Designing a minibinder against a Paraburkholderia LprI domain protein

The target is the lysozyme inhibitor LprI N-terminal domain-containing protein from Paraburkholderia.

Target sequence: MFDPSHGVASARHTRSPRASMMQLTKVSLALLLACASCATYADANCEAKAKTHDDFLACTSADTKNILNDAEKFYQNLHAKLKGDNLAELEKNHDLWSEKLQSDCKLFGMAFSDWTGNYMPDTDFQVAACRQDTAKQKLEFYKWLTCSDDMESSEHPECSKVNRILGRTK

Starting binder sequence: MSLAEIVKKKFGMDEEELEKFIERVEKAAENVENSSYKRRLRKLLRALEDSDRSYSGPYSREARNLIYVAISVLSP

Every structure described here, like every gain, loss or tie, is a computed prediction rather than a measurement.

(1) What does p.Lys10Arg do in the binder's first helix? The variant ranks about level with the starting design, which remains the reference, the best design so far. Lys10 hydrogen-bonds to the backbone of target Glu47, Ala48 and Ala50, makes a backbone hydrogen bond with Lys51 and rests against Phe56. Arginine trades these for a salt bridge to Glu47. The binder shifts, gaining packing elsewhere but losing hydrogen bonds to target Phe112 and Asp114, so gains and losses may cancel.

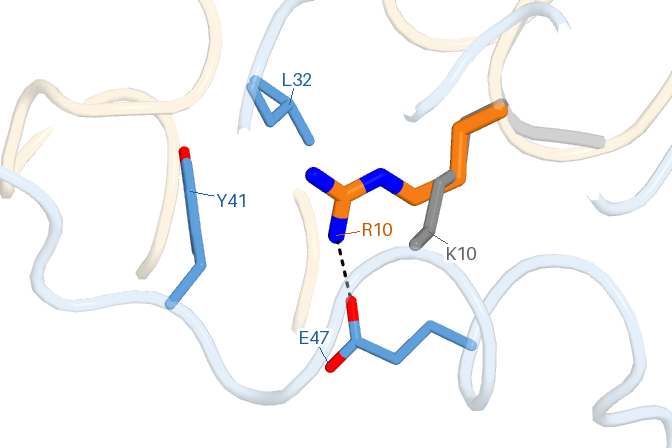
The p.Lys10Arg site, with the old binder laid onto the new pose, shows the old side chain in gray, the new in orange, and target Leu32, Tyr41 and Glu47 in blue. The close-ups each come from a single predicted structure, whose polar contacts are dashed; the discussion ignores those that don't recur across predictions.

(2) How does p.Ile71Met fare in the binder's fourth helix? It ranks much the same and is not kept. The longer, flexible methionine retains isoleucine's contacts with target Phe56 and Phe125 but touches Glu47 instead of His53. As the binder moves, its Phe11 and Tyr68 gain packing while its Ser35 and Ser36 lose contacts with target Asp114, apparently an even exchange.

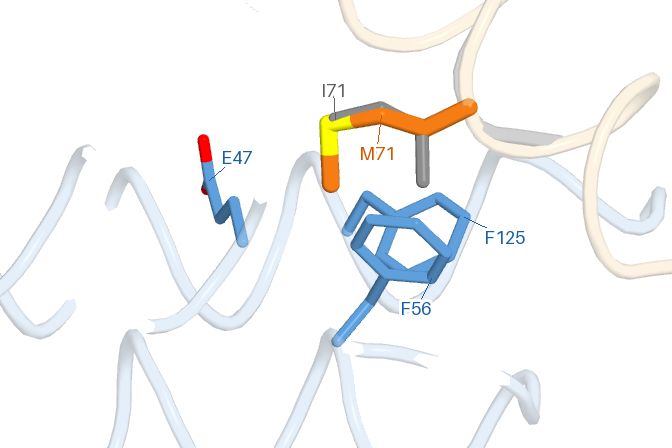
Target Glu47, Phe56 and Phe125 surround p.Ile71Met, with the old binder laid onto the new pose.

(3) What follows from p.Arg40Met in the binder's third helix? The variant ranks far lower, so arginine stays. Arg40 forms a salt bridge with target Asp122, lies against Phe112 and hydrogen-bonds to that residue's backbone. Methionine offers neither a charge nor a side-chain hydrogen-bond donor, which may be why no reliable binding arrangement is predicted.

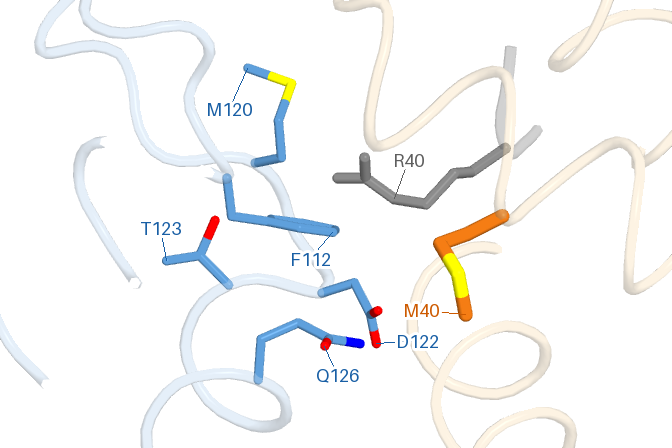
The replacement p.Arg40Met appears with target Phe112, Met120, Asp122, Thr123 and Gln126.

(4) And what of p.Arg40Val at the same position? It too ranks far below the reference and is discarded. The binder cannot be placed with confidence. Short, nonpolar valine presumably lacks both the reach and the chemistry with which arginine links target Phe112 and Asp122.

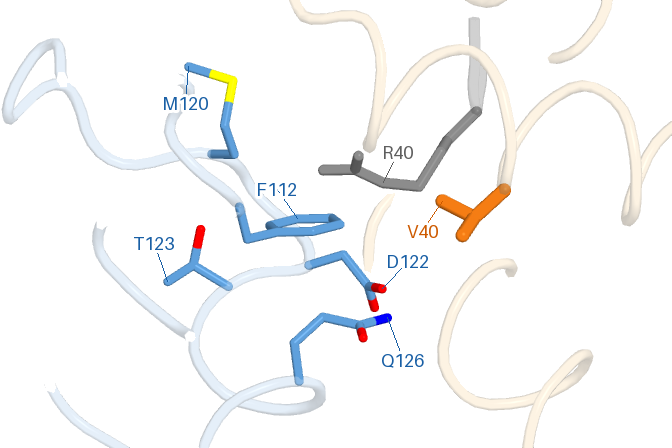
A close-up of p.Arg40Val includes target Phe112, Met120 and Asp122.

(5) What happens when p.Lys10Asp reverses a charge in the binder's first helix? The design ranks much lower and is dropped, and its position on the target is uncertain. Aspartate's side chain cannot donate lysine's hydrogen bonds to the backbone of target Glu47, Ala48 and Ala50. Its negative charge probably also sits poorly near those carbonyl oxygens and the acidic Glu47.

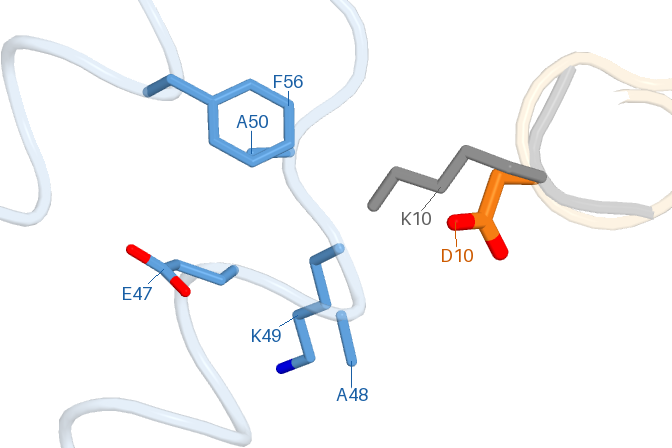
The p.Lys10Asp variant is laid onto the earlier pose beside target Glu47, Ala48, Ala50 and Phe56.

(6) What comes of p.Arg53Ile in a binder loop? This variant ranks higher and becomes the reference. Neither the charged arginine nor the hydrophobic isoleucine touches the target consistently, so the contacts do not explain the gain. An effect on the loop's own shape is one possibility.

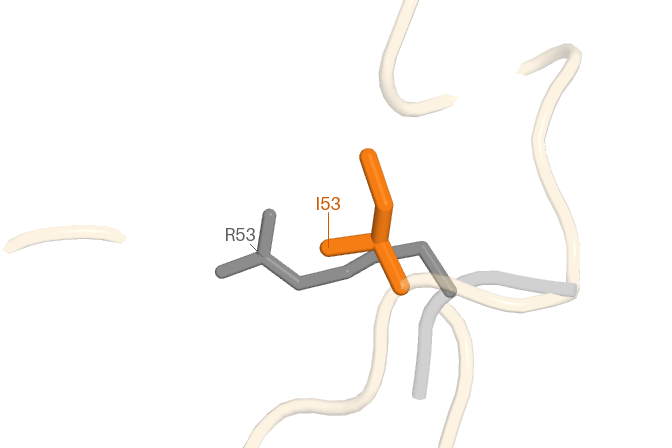
The p.Arg53Ile site is shown with no target residue near enough to draw.

(7) How does the design respond to p.Tyr37Leu in its third helix? It ranks far lower, and tyrosine is retained. Binder Tyr37 lies across target Met120, Pro121 and Asp122, whereas the leucine variant yields no dependable model of the complex. A broad ring may cover this stretch in a way that a smaller, branched side chain cannot.

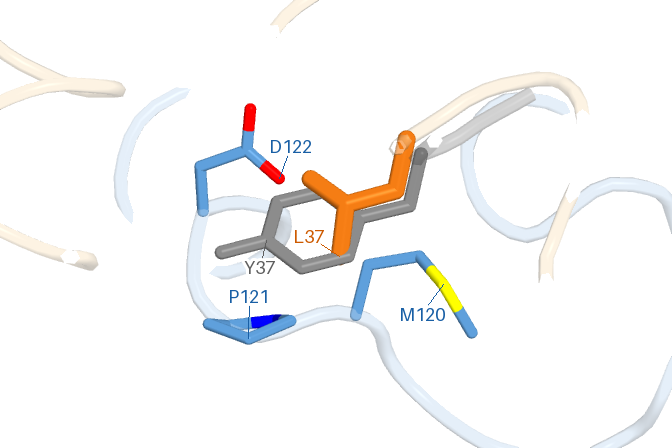
Target Met120, Pro121 and Asp122 are drawn beside p.Tyr37Leu.

(8) Where does p.Ser36Thr, one residue earlier in that helix, place the design? It ranks lower, leaving the reference unchanged. Ser36 hydrogen-bonds to the backbone of target Phe112 and touches Asp114. Threonine still touches Asp114 but bonds to it instead of Phe112, and binder Tyr68 loses a hydrogen bond to target Glu47. The added methyl group may encourage a less favorable arrangement.

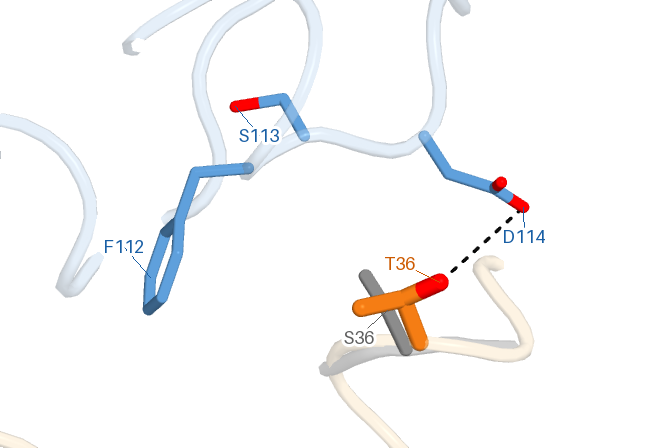
The replacement p.Ser36Thr is shown with target Phe112, Ser113 and Asp114.

(9) What is the effect of p.Val69Leu in the binder's fourth helix? The variant ranks below the reference and is set aside. Valine only grazes target Asp122, while the longer leucine presses against it. Extra nonpolar bulk may be unwelcome beside a carboxylate that pairs with binder Arg40.

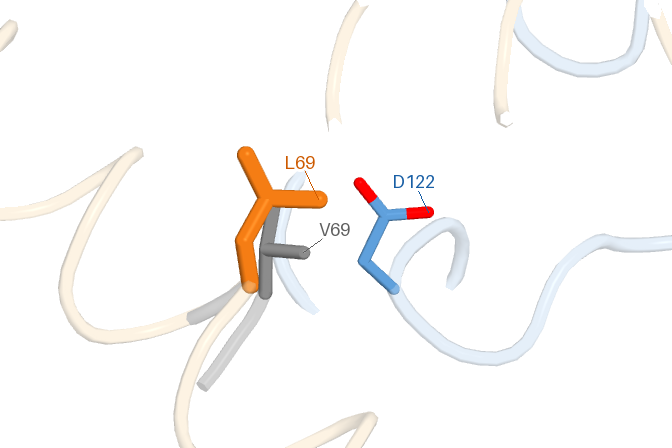
Target Asp122 is drawn next to p.Val69Leu.

(10) What if p.Tyr59Phe removes a hydroxyl group from a binder loop? The variant ranks far lower and is not adopted. Tyr59 rests on target Ala44, Glu47 and Ala48, but with phenylalanine the binder has no trustworthy placement. These contacts leave the drop unexplained, since the ring is preserved and tyrosine shows no hydrogen bond to the target.

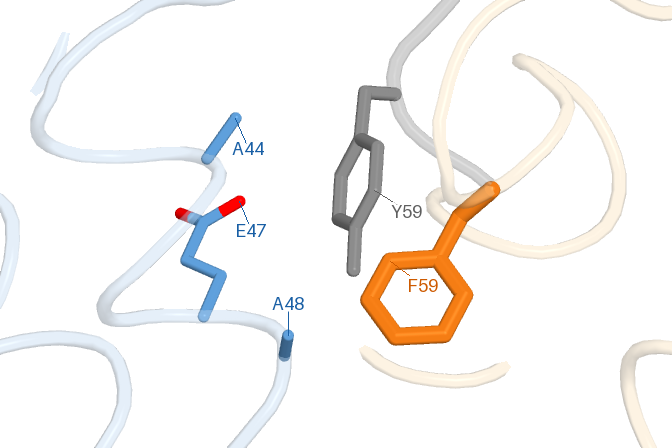
The p.Tyr59Phe variant is laid onto the earlier pose near target Ala44, Glu47 and Ala48.

(11) How does p.Tyr59Leu compare at that loop position? It ranks about even with the reference, which keeps tyrosine. Leucine merely brushes target Ala44 and gives up the packing on Glu47 and Ala48. This suggests that neither the ring nor the hydroxyl is essential, despite the phenylalanine result.

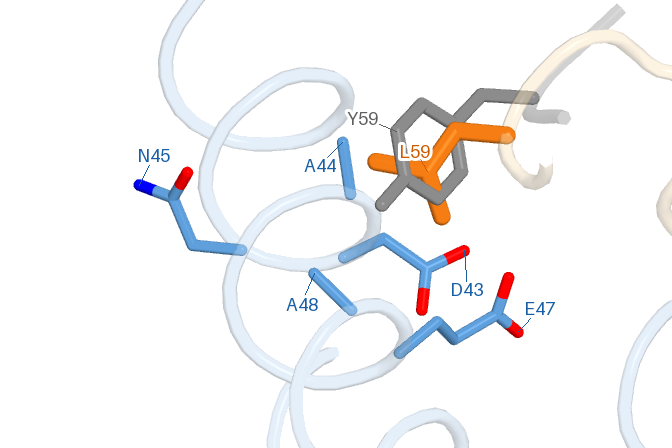
A close-up of p.Tyr59Leu includes target Asp43, Ala44, Glu47 and Ala48.

(12) What does p.Asn34Ser change in the loop before the binder's third helix? The ranking hardly moves, and asparagine stays. Both residues touch target Met120, but the shorter serine hydrogen-bonds to Asp114 instead of the Ser113 backbone. In the shifted pose, binder Ser36 swaps packing on target Asp114 for a hydrogen bond, while binder Ser35 and Arg40 lose their bonds to target Asp114 and Phe112, respectively. This polar network seems able to rearrange at little cost.

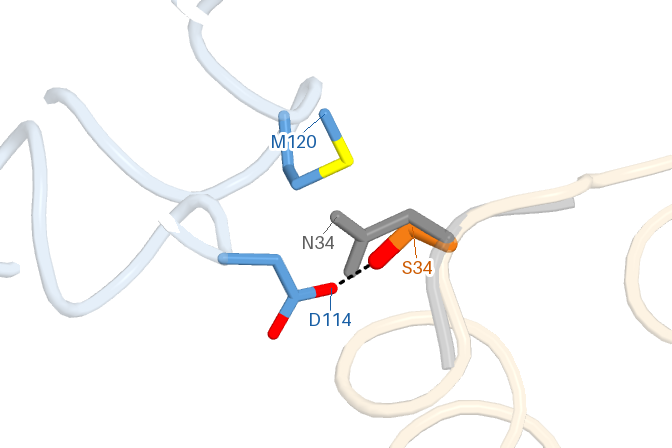
Target Asp114 and Met120 accompany p.Asn34Ser, with the old binder laid onto the new pose.

(13) What results from p.Lys10Gln in the binder's first helix? The variant ranks higher and becomes the reference, carrying Ile53 with it. Glutamine loses the hydrogen bond to target Ala48 but preserves those with Glu47, Ala50 and Lys51, along with the Phe56 contact. Binder Phe11 now reaches target Phe56, and binder Ile71 touches target Thr52 instead of His53. A neutral amide can donate hydrogen bonds to backbone carbonyls, so geometry appears to matter more here than positive charge.

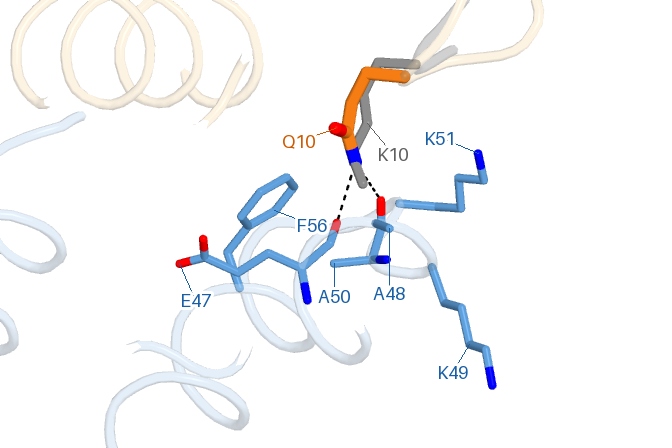
The replacement p.Lys10Gln appears with target Glu47, Ala48, Ala50, Lys51 and Phe56.

(14) How does p.Gly12Glu, in the loop after that helix, affect the design? The result is roughly a tie, so glycine remains. Glycine has no lasting contact with the target, whereas glutamate forms a salt bridge with target Lys51. The cost of shedding water from the charges, or of losing glycine's flexibility, may offset the new pairing.

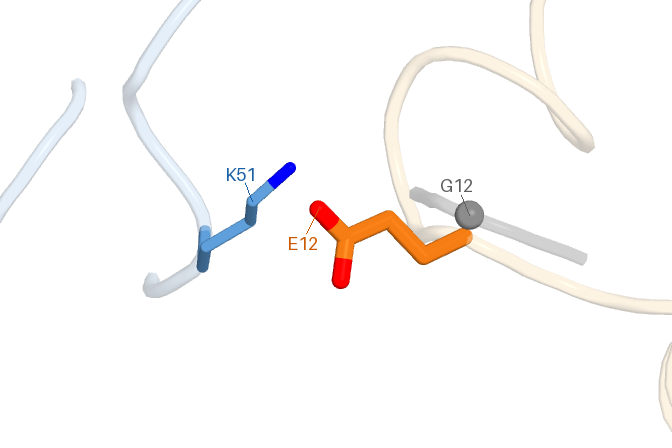
Target Lys51 is shown beside p.Gly12Glu.

(15) What happens when p.Ile71Val shortens a side chain in the binder's fourth helix? The design ranks higher, and Val71 joins Gln10 and Ile53 in the reference. Isoleucine at this stage touches target Thr52 and Phe125, while valine settles against His53, Phe56 and Phe125. Given that the longer methionine brings no gain, a compact side chain may fit these aromatic rings more comfortably.

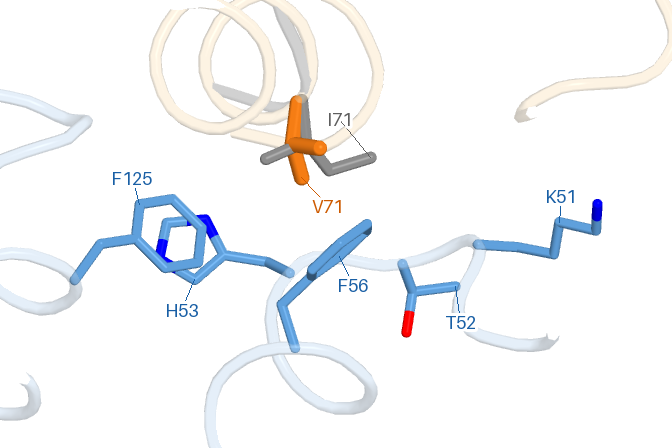
Target Thr52, His53, Phe56 and Phe125 surround p.Ile71Val.

(16) Where does the binder loop replacement p.Tyr59Ile rank? It sits about level with the reference and is not carried forward. Tyrosine now touches only target Ala44, and isoleucine makes no persistent contact. As with leucine, the lost packing seems to count for little.

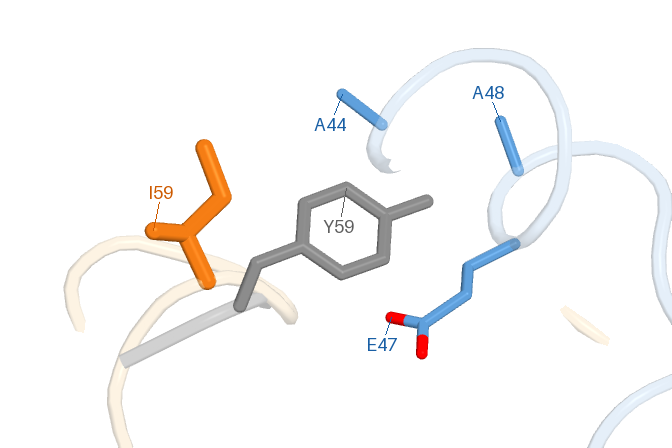
The p.Tyr59Ile site is drawn with target Ala44, Glu47 and Ala48.

(17) What does p.Arg40Leu do in the binder's third helix? It ranks far lower and is rejected. Leucine still lies against target Phe112 but loses the hydrogen bond to its backbone and the Asp122 salt bridge. Binder residues 34 to 36 gain contacts nearby, while binder Phe11, Asn65 and Val71 lose theirs with target Lys51, Gln126 and His53, respectively. Together with methionine and valine, this suggests that nonpolar packing cannot stand in for arginine's polar bonds.

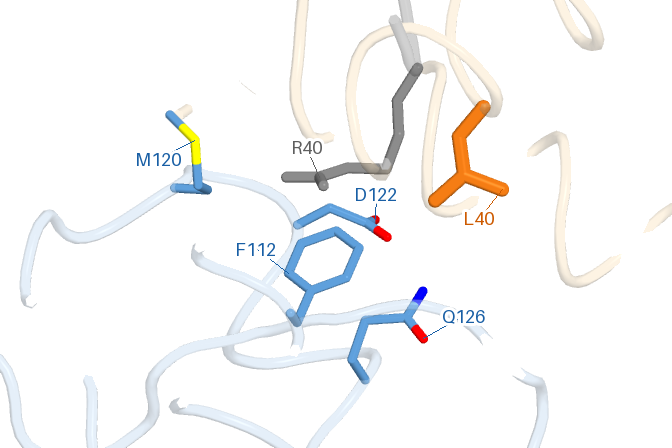
A close-up of p.Arg40Leu includes target Phe112, Met120, Asp122 and Gln126.

(18) How does p.Gln10Arg fare in the binder's first helix? The variant ranks far lower, so glutamine stays. Arginine keeps the contacts with target Glu47, Lys51 and Phe56 but loses the hydrogen bond to the Ala50 backbone, and binder Arg40 loses its bond to the backbone of target Phe112. The bulkier group may fit less well than the amide. Arginine's earlier tie is against lysine in the starting design, a lower bar and a different background.

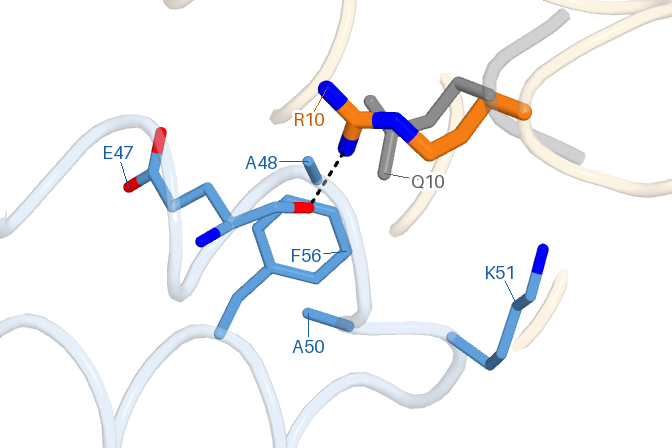
The replacement p.Gln10Arg is shown with target Glu47, Ala50, Lys51 and Phe56.

The best design overall combines p.Lys10Gln, p.Arg53Ile and p.Ile71Val. It ranks far higher than the starting design, and its interface is predicted with confidence.

Final binder sequence: MSLAEIVKKQFGMDEEELEKFIERVEKAAENVENSSYKRRLRKLLRALEDSDISYSGPYSREARNLIYVAVSVLSP

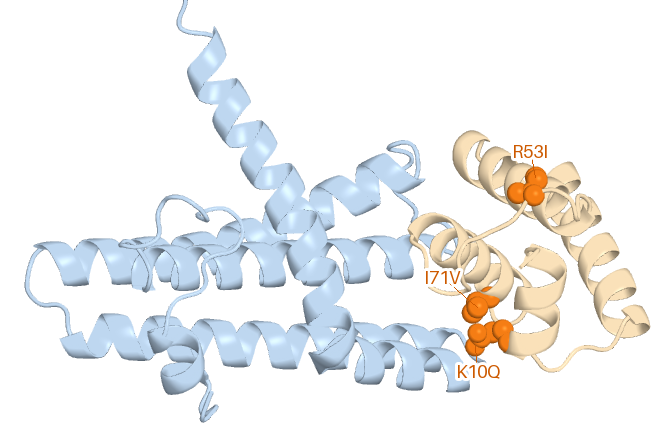
The whole final complex shows the target in pale blue and the binder in pale orange, with side chains that differ from the start as orange spheres.

What, then, does this target want from a binder? The predictions favor arginine at binder position 40 to link target Phe112 and Asp122, and tyrosine at 37 to cover target Met120 through Asp122. At binder position 10 they prefer glutamine, a neutral donor to the backbone of target Glu47 and Ala50, and at 71 a compact valine against target His53, Phe56 and Phe125. Isoleucine is favored at binder position 53 without any steady contact. Small polar residues at binder positions 34 to 36 engage target Ser113 and Asp114. Binder Phe11, Arg64, Asn65 and Tyr68 add packing and polar bonds, though no variant tests them.

The predictions disfavor nonpolar replacements at binder position 40, leucine at 37 or 69, threonine at 36, and aspartate or arginine rather than glutamine at 10. Position 59 tolerates leucine and isoleucine but not phenylalanine, and an added salt bridge from position 12 brings no clear predicted benefit.